Q: The target is large ribosomal subunit protein uL29 from Thioalkalivibrio sulfidiphilus: MKASELREKNNEELKKELLELLREQFGLRMQRGAGQLARPDRFSKIRKDIARIKTVMNERSVAGE

The starting binder is an antibody Fv: VH: EVQLVESGGDLVKPGGSLKLSCAASGFNIEFLHMSWVRQTPDKRLEWVATIIELGGDTYYPDTVKGRFTISRDNAKNTLYLQMSSLKSEDTAMYYCTRSLDEEGYDGFYFEYWGQGTSVTVSS VL: NIMMTQSPSSLAVSAGEKVTMNCKSSQSLYDILYGKYELAWYQQKPGQSPKLLIYWASTRHSGVPDRFTGSGSGTDFTLTISSVQTEDLAVYYCHQDFVGSALTFGGGTKLEIK

The predicted pose of the binder on its target:
């Protein structure tokens, strides 16, 4: 998801999406730890989306919102 | 600058309860994984509890599961550990920790530690 | 749970000497999702809280002197201090982050300076 699409969302929507991604990210790490099939491509996409959401939220915090 | 200040450690009897606090400053506690790690009198380190950033999913080792609850108050920027059914083996220095803030990393390398608060469980 | 075993339990060296200490895990710590070994080293000086030195087996945390080097792979990991300083007197702990819901530490290596 592009940063421009994320900027159309309010902070409550961004937090909800961030939470869902964090849970999936952690779940994939737990599956790897249990010896299950790793999903490196999905994991990488999740990391990138998390970073984009955090960037948008930080920009708003700096701007006083 | 990042600071973590624990409080609430005390002498309690077996079966008792205690609530530890950790006041955080220099960062927003909501957006990082936070943990409690304890050091027993023989100097061993033991992980005690973790709360995941944002949503508050929690994890515990079997030794404390069902007896300890980690939580946070985002408005006060404070982490808590509620302990119940305390045992002598829970005697330790309890440290509040913040996970490494590395872009895209979701693990639990303990980057910052408070000075600790001492809990003694003794009859 | 992953067992972490450190050796030796203690050692004493003179300032300026090279020190090597070992950490062994009961299973591989290679995290294919990050391409890294999920192992950290902590330093605890007397009367102080632990301090993160190394993460991902070989990455120095910010502000850690170059004399501290983490290495190893699979299940065998090493912390090396190339020229020990008097302020390096501490207990050193290894820690695995491979199973995030079952974090474990080694028993520590106590370093004394003669």
């Amino acid at each position: 998801m592009k940063a421009s699409e994320l900027r159309e969302k309010n902070n409550e929507e961004l937090k909800k999406e961030l939470l869902e991604l964090l849970r999936e990210q952690f779940g994939l790490r737990m599956q790897r730890g249990a010896g299950q099939l790793a999903r490196p491509d999905r994991f990488s996409k999740i990391r990138k989306d998390i970073a984009r959401i955090k960037t948008v939220m930080n920009e708003r915090s700096v701007a006083g919102e | 600058e990042v600071q973590l200040v624990e409080s609430g450690g005390d002498l309690v009897k077996p079966g008792g309860s205690l609530k530890l606090s950790c006041a955080a400053s220099g960062f927003n506690i909501e957006f990082l994984h936070m943990s409690w790690v304890r050091q027993t009198p023989d100097k061993r380190l033991e992980w005690v509890a973790t709360i995941i950033e944002l949503g508050g999913d929690t994890y515990y080792p079997d030794t404390v599961k069902g007896r300890f609850t980690i939580s946070r108050d985002n408005a006060k920027n404070t982490l808590y550990l509620q302990m119940s059914s305390l045992k002598s083996e829970d005697t330790a220095m309890y440290y509040c920790t913040r996970s490494l803030d590395e872009e895209g990393y979701d693990g639990f390398y303990f980057e910052y530690w408070g000075q600790g608060t001492s809990v003694t469980v003794s009859s | 749970n992953i067992m972490m075993t450190q050796s030796p339990s203690s050692l004493a060296v003179s300032a300026g000497e090279k020190v090597t200490m070992n950490c062994k895990s009961s299973q591989s710590l290679y995290d294919i999702l990050y391409g890294k070994y999920e192992l950290a080293w902590y330093q605890q000086k007397p009367g102080q809280s632990p301090k993160l030195l190394i993460y991902w087996a070989s990455t120095r945390h910010s502000g850690v002197p170059d004399r501290f080097t983490g290495s190893g792979s699979g299940t065998d990991f090493t912390l090396t201090i190339s020229s020990v300083q008097t302020e390096d007197l501490a207990v050193y702990y290894c820690h695995q982050d491979f199973v995030g819901s079952a974090l474990t530490f080694g028993g520590g290596t106590k370093l004394e300076i003669k």

How does it sit?

A: Every structure and binding outcome here is a model's prediction, with nothing measured in an assay. Numbering is sequential along each chain, and residues without VH or VL belong to the target.

The Fv covers a mostly helical, positively charged surface. VH L54 lies against K15, L18, L19 and L22, while VH I52, Y59 and F108 surround F26. VH D106 and VL D31, E38 and D97 form salt bridges with R29, and VL L33 and Y34 cover F43. This design is the first template, the best so far, on which mutants are built and against which they are judged.

Q: What happens to binding with VH E30W and VH Y59L?

A: It likely goes down. In CDR-H1, tryptophan still meets K15 but cannot keep glutamate's salt bridge. Leucine in CDR-H2 maintains contact with F26. Elsewhere, VL E38 loses its bridge to R29, so weaker charge pairing may be the cost.

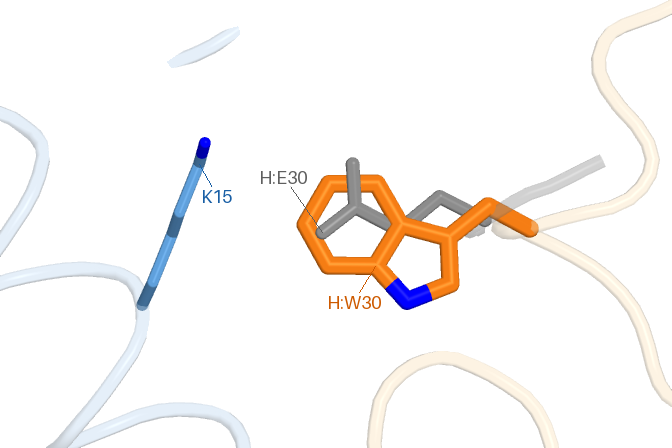
VH E30W beside target K15, with the old side chain gray, the new one orange and target residues blue. Throughout, dashed lines are the polar contacts of just the one model drawn; the text follows the consensus of the predictions, so the two can differ.

Q: Do VH E53D, VH G107S and VL L33Y favour binding or disfavour it?

A: They are predicted to disfavour it. The shorter aspartate in CDR-H2 keeps the bridge to K54 but leaves L22, and serine in CDR-H3 makes no steady contact. In CDR-L1, tyrosine retains F43 but trades R29, R32 and P40 for L37 and a hydrogen bond to the A38 backbone. Its ring may fit leucine's niche poorly.

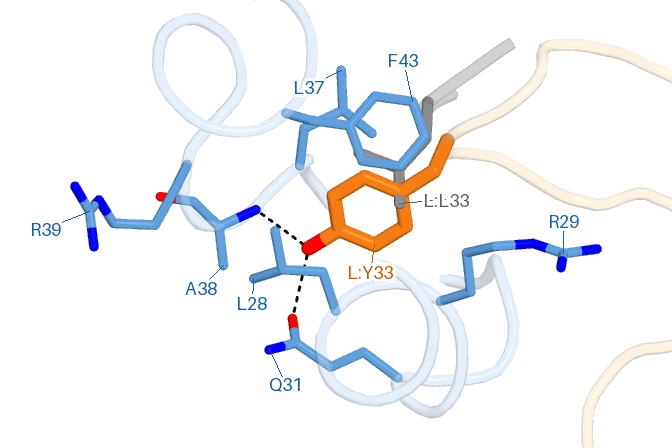
VL L33Y among target R29, L37, A38 and F43.

Q: Do VH Y59I, VH G104I and VH G107A hold the target more firmly than the template does?

A: No, about as firmly, by prediction. VH I59 still touches F26, suggesting that a ring is optional there. In CDR-H3, VH I104 loses glycine's backbone hydrogen bond to R47, and VH A107 only grazes R29, as glycine does.

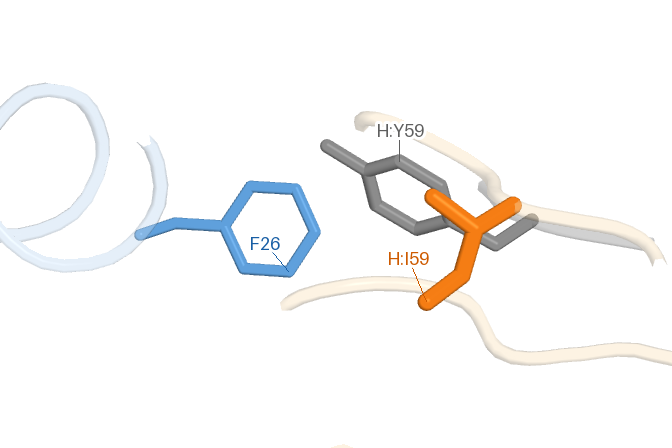
VH Y59I next to target F26.

Q: Would VH D106Y and VH F108L hurt binding?

A: Yes, they're predicted to hurt. These CDR-H3 replacements remove the acid paired with R29 and the ring against F26. The mutant's placement is too uncertain to say what the new side chains touch.

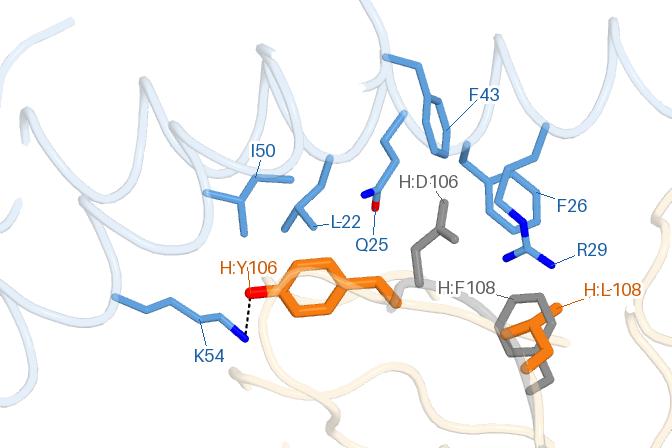
VH D106Y and F108L near target Q25, F26 and R29.

Q: Is the mutant with VH I52V and VH D106T better, worse or the same?

A: About the same, in the model. Valine in CDR-H2 still reaches F26. Threonine gives up the R29 bridge but lies against Q25 and F26, and VH H33 takes over from VH Y59 at F26. That bridge appears dispensable in this setting.

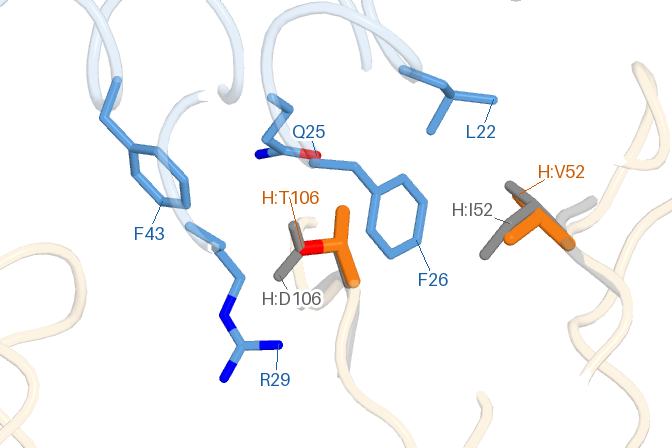
VH D106T and I52V near target Q25, F26 and R29.

Q: Consider VH E53F, VH D106F and VL G100K. Do they raise, lower or preserve binding?

A: They are expected to lower it. VH F53 touches L18 and L22, while VH F106 touches L22, Q25 and F26 and bonds to R29 through the backbone. Lysine in CDR-L3 reaches G33. Both acids' salt bridges vanish, although VH D101 picks up K54. Removing negative charge while adding positive charge may suit this basic surface poorly.

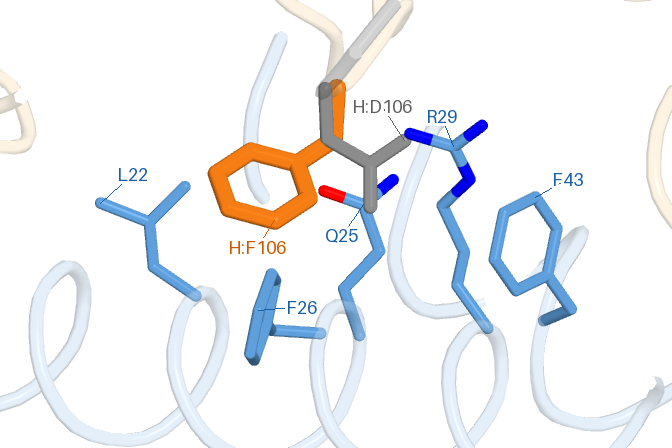
VH D106F beside target L22, Q25, F26 and R29.

Q: What happens to binding with VH G55N, VL D31S and VL Y34T?

A: It likely drops sharply. The template's VH G55, in CDR-H2, only skims L19 and R23. In CDR-L1, however, VL D31 pairs with R29 and R32, and VL Y34 covers R29, F43 and R47. Losing that acid and ring is a plausible cause, but no reliable arrangement emerges to show it.

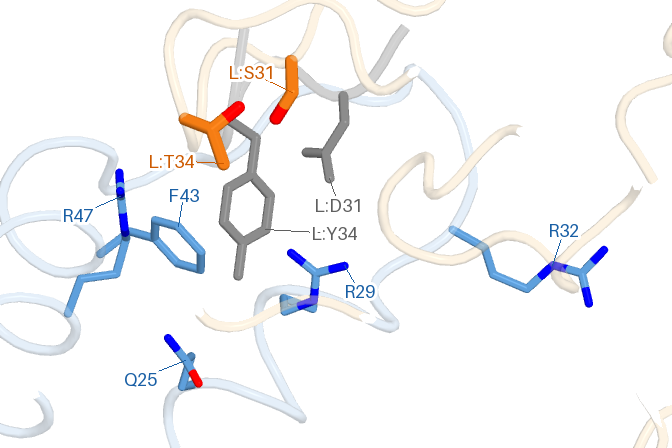
VL Y34T and D31S near target R29, R32, F43 and R47.

Q: Do VH E53Q and VL G100P favour binding or disfavour it?

A: They favour it, the model suggests, and this mutant becomes the template. Glutamine keeps glutamate's length and its L22 contact, without the K54 bridge. Where glycine hardly reaches M30, proline nestles against F26, R29 and M30. Its nonpolar ring may fill space and stiffen CDR-L3, though neither replacement is tested alone.

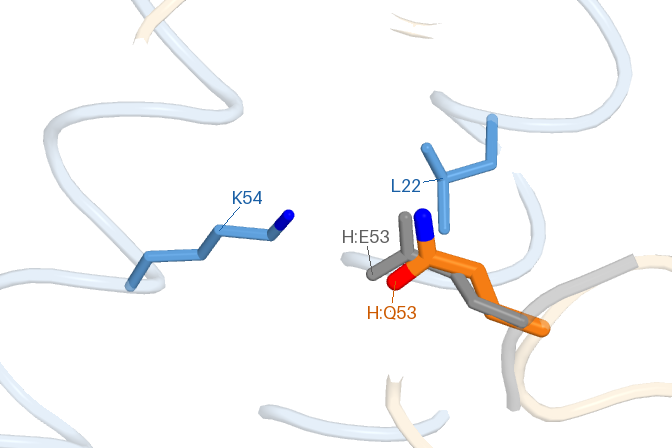
VH E53Q with target L22 and K54.

Q: Do VH L54D and VL D97E hold the target more firmly than the template does?

A: No, likely just as firmly. Aspartate in CDR-H2 exchanges leucine's contacts with L18, L19 and L22 for a bridge to R23. Glutamate in CDR-L3 keeps the R29 bridge but loses the backbone hydrogen bond. The new charge pair, with VH F31 now reaching L18, may offset those losses.

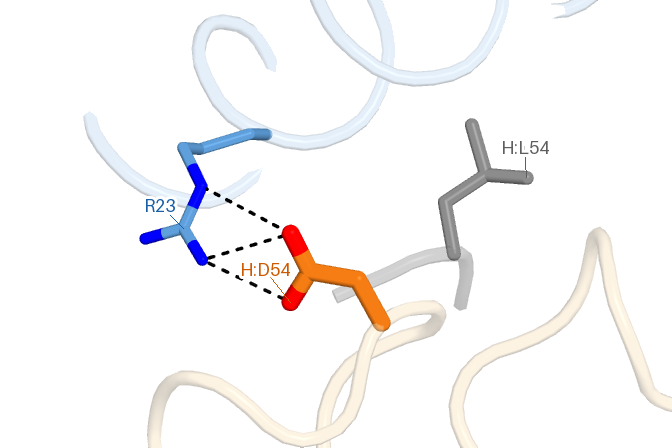
VH L54D near target R23, with the old binder laid onto the new pose.

Q: Would VH G55I, VH Y59W and VL F98E hurt binding?

A: No, there is likely no real effect. Isoleucine reaches L19, L22 and R23, and tryptophan spans F26 and M30. In CDR-L3, glutamate swaps ring contact with R32 for a salt bridge, keeping the backbone bond. VH D57 loses its R23 bridge and VH G104 its R47 bond, so gains and losses may cancel.

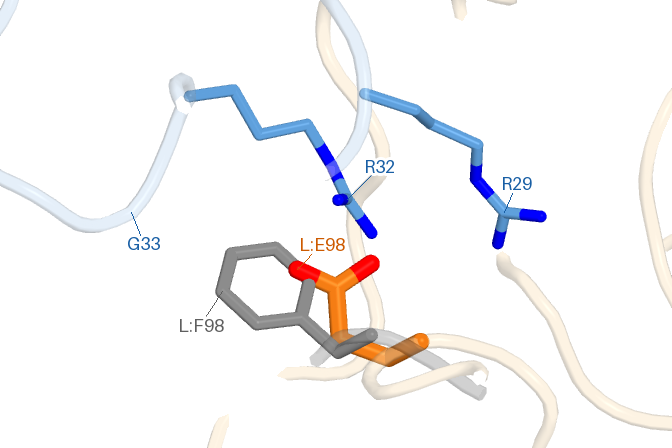
VL F98E beside target R29, R32 and G33.

Q: Is the mutant with VH G55S, VH S99A and VH F108E better, worse or the same?

A: Better, by prediction, and it is the new template. Serine settles against R23, and VH L54 regains contact with K15. In CDR-H3, neither VH A99 nor VH E108 touches the target steadily, and the ring against F26 is gone. VL D31 and E38 also lose their R29 bridges. Extra negative charge might help, but the contacts don't readily explain the gain.

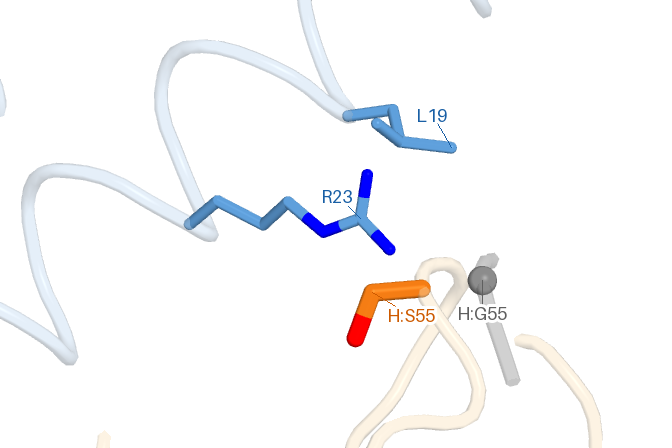
VH G55S near target L19 and R23.

Q: Consider VH D57E and VH E103G. Do they raise, lower or preserve binding?

A: They likely lower it. The longer acid in CDR-H2 loses the R23 bridge, and VH S55 slips off R23 too. In CDR-H3, glycine removes an acid that only brushes A51, and neighbouring VH G104 loses its R47 bond. A looser hold on these arginines may be responsible.

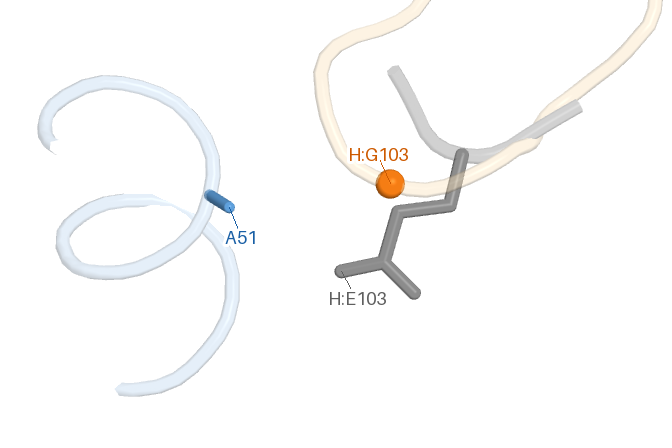
VH E103G near target A51.

Q: What happens to binding with VH D106E, VH G107R and VL L33G?

A: It likely goes down. Glutamate stretches to L22, I50 and a bridge with K54, while arginine brings positive charge near R29 with little contact. Glycine gives up leucine's hold on R29, R32 and P40 and scarcely meets F43. Emptying that niche may outweigh glutamate's gains.

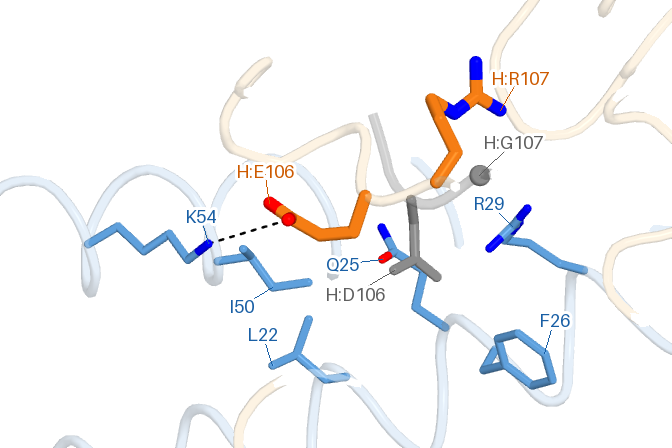
VH D106E and G107R near target L22, R29, I50 and K54.

Q: Do VH I52L, VH G107T and VL E38L favour binding or disfavour it?

A: They are predicted to favour it, and the template now takes them on. VH L52 keeps the F26 contact, threonine just grazes R29, and position 38 in CDR-L1 has no steady contact before or after. Elsewhere, K54 gains hydrogen bonds from VH Q53 and the VH F31 backbone, plus a bridge from VH D101, while some R29 and R47 contacts fade. The benefit may be indirect, though those hydrogen bonds also appear in mutants that fare worse.

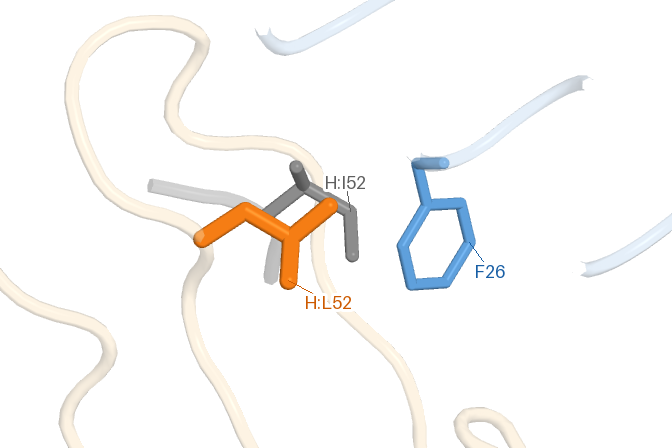
VH I52L against target F26.

Q: Do VH L54Y, VH Y105F and VL F98Y hold the target more firmly than the template does?

A: No, less firmly, in the model. Each keeps its partners: VH Y54 the patch from K15 to L22, VH F105 in CDR-H3 both F43 and R47, and VL Y98 R32. But VH F31 in CDR-H1 loses K15, L18 and M57, perhaps crowded out by the bulkier VH Y54.

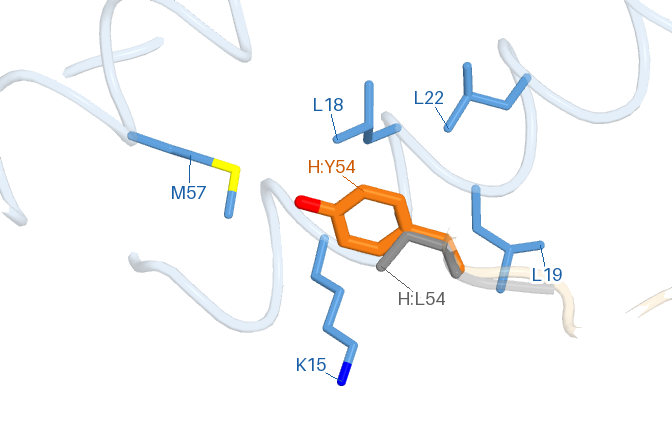
VH L54Y among target K15, L18, L19, L22 and M57.

Q: Would VH S55P, VH Y59N and VH D106E hurt binding?

A: Yes, they're predicted to hurt badly. Proline leaves R23, and the small, polar asparagine hardly reaches F26. Glutamate turns toward L22, keeping Q25 but abandoning aspartate's bridge and backbone bond to R29. The hydrogen bonds to K54 also disappear, so the damage may be spread across the interface.

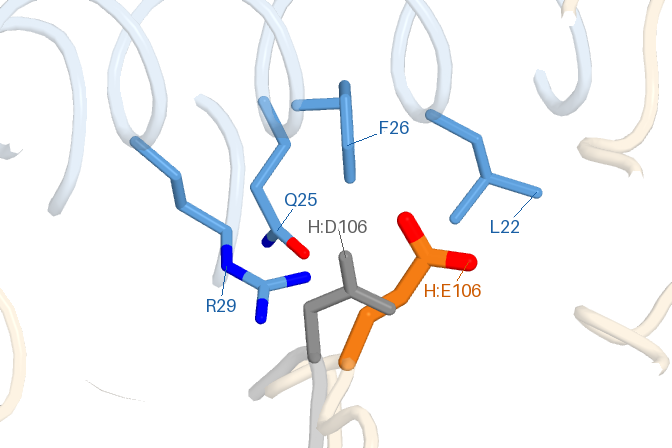
VH D106E beside target L22, Q25, F26 and R29.

Q: Which design comes out best?

A: The one carrying VH I52L, E53Q, G55S, S99A, G107T and F108E with VL E38L and G100P. It is predicted to bind far better than the start, with a confidently modelled interface: VH: EVQLVESGGDLVKPGGSLKLSCAASGFNIEFLHMSWVRQTPDKRLEWVATILQLSGDTYYPDTVKGRFTISRDNAKNTLYLQMSSLKSEDTAMYYCTRALDEEGYDTEYFEYWGQGTSVTVSS VL: NIMMTQSPSSLAVSAGEKVTMNCKSSQSLYDILYGKYLLAWYQQKPGQSPKLLIYWASTRHSGVPDRFTGSGSGTDFTLTISSVQTEDLAVYYCHQDFVPSALTFGGGTKLEIK

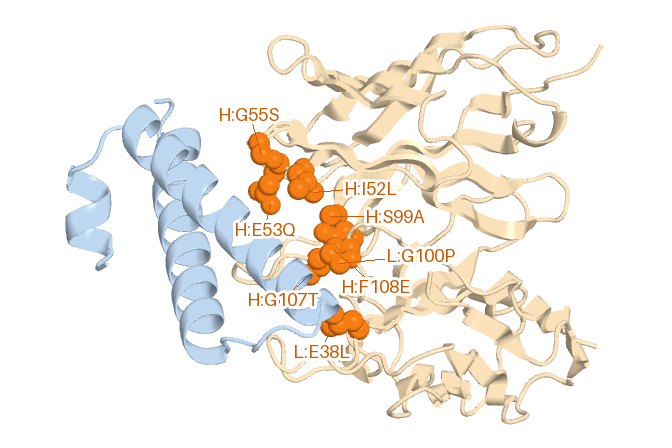
The whole final complex, with the target pale blue, the binder pale orange and side chains that differ from the start as orange spheres.

Q: What does this target want from a binder?

A: The predictions favour nonpolar contact combined with acids facing its basic residues. Around F26, they favour hydrophobic side chains at VH 52 and 59 and proline at VL 100. VH F31 and L54 cover the patch around L18, although aspartate at VH 54 is tolerated alongside VL D97E. VL L33 and Y34 and VH Y105 cover F43.

In the best design, VH D106, VH E108 and VL D97 pair with R29, VL D31 with R32, VH E30 with K15 and VH D101 with K54. Neutral glutamine serves at VH 53, and small serine at VH 55.

The predictions discourage tyrosine or glycine at VL 33, aromatics or glutamate at VH 106, asparagine at VH 59, added positive charge, and losing VL D31 and Y34 together. Every mutant combines replacements, so each single-position preference remains an inference.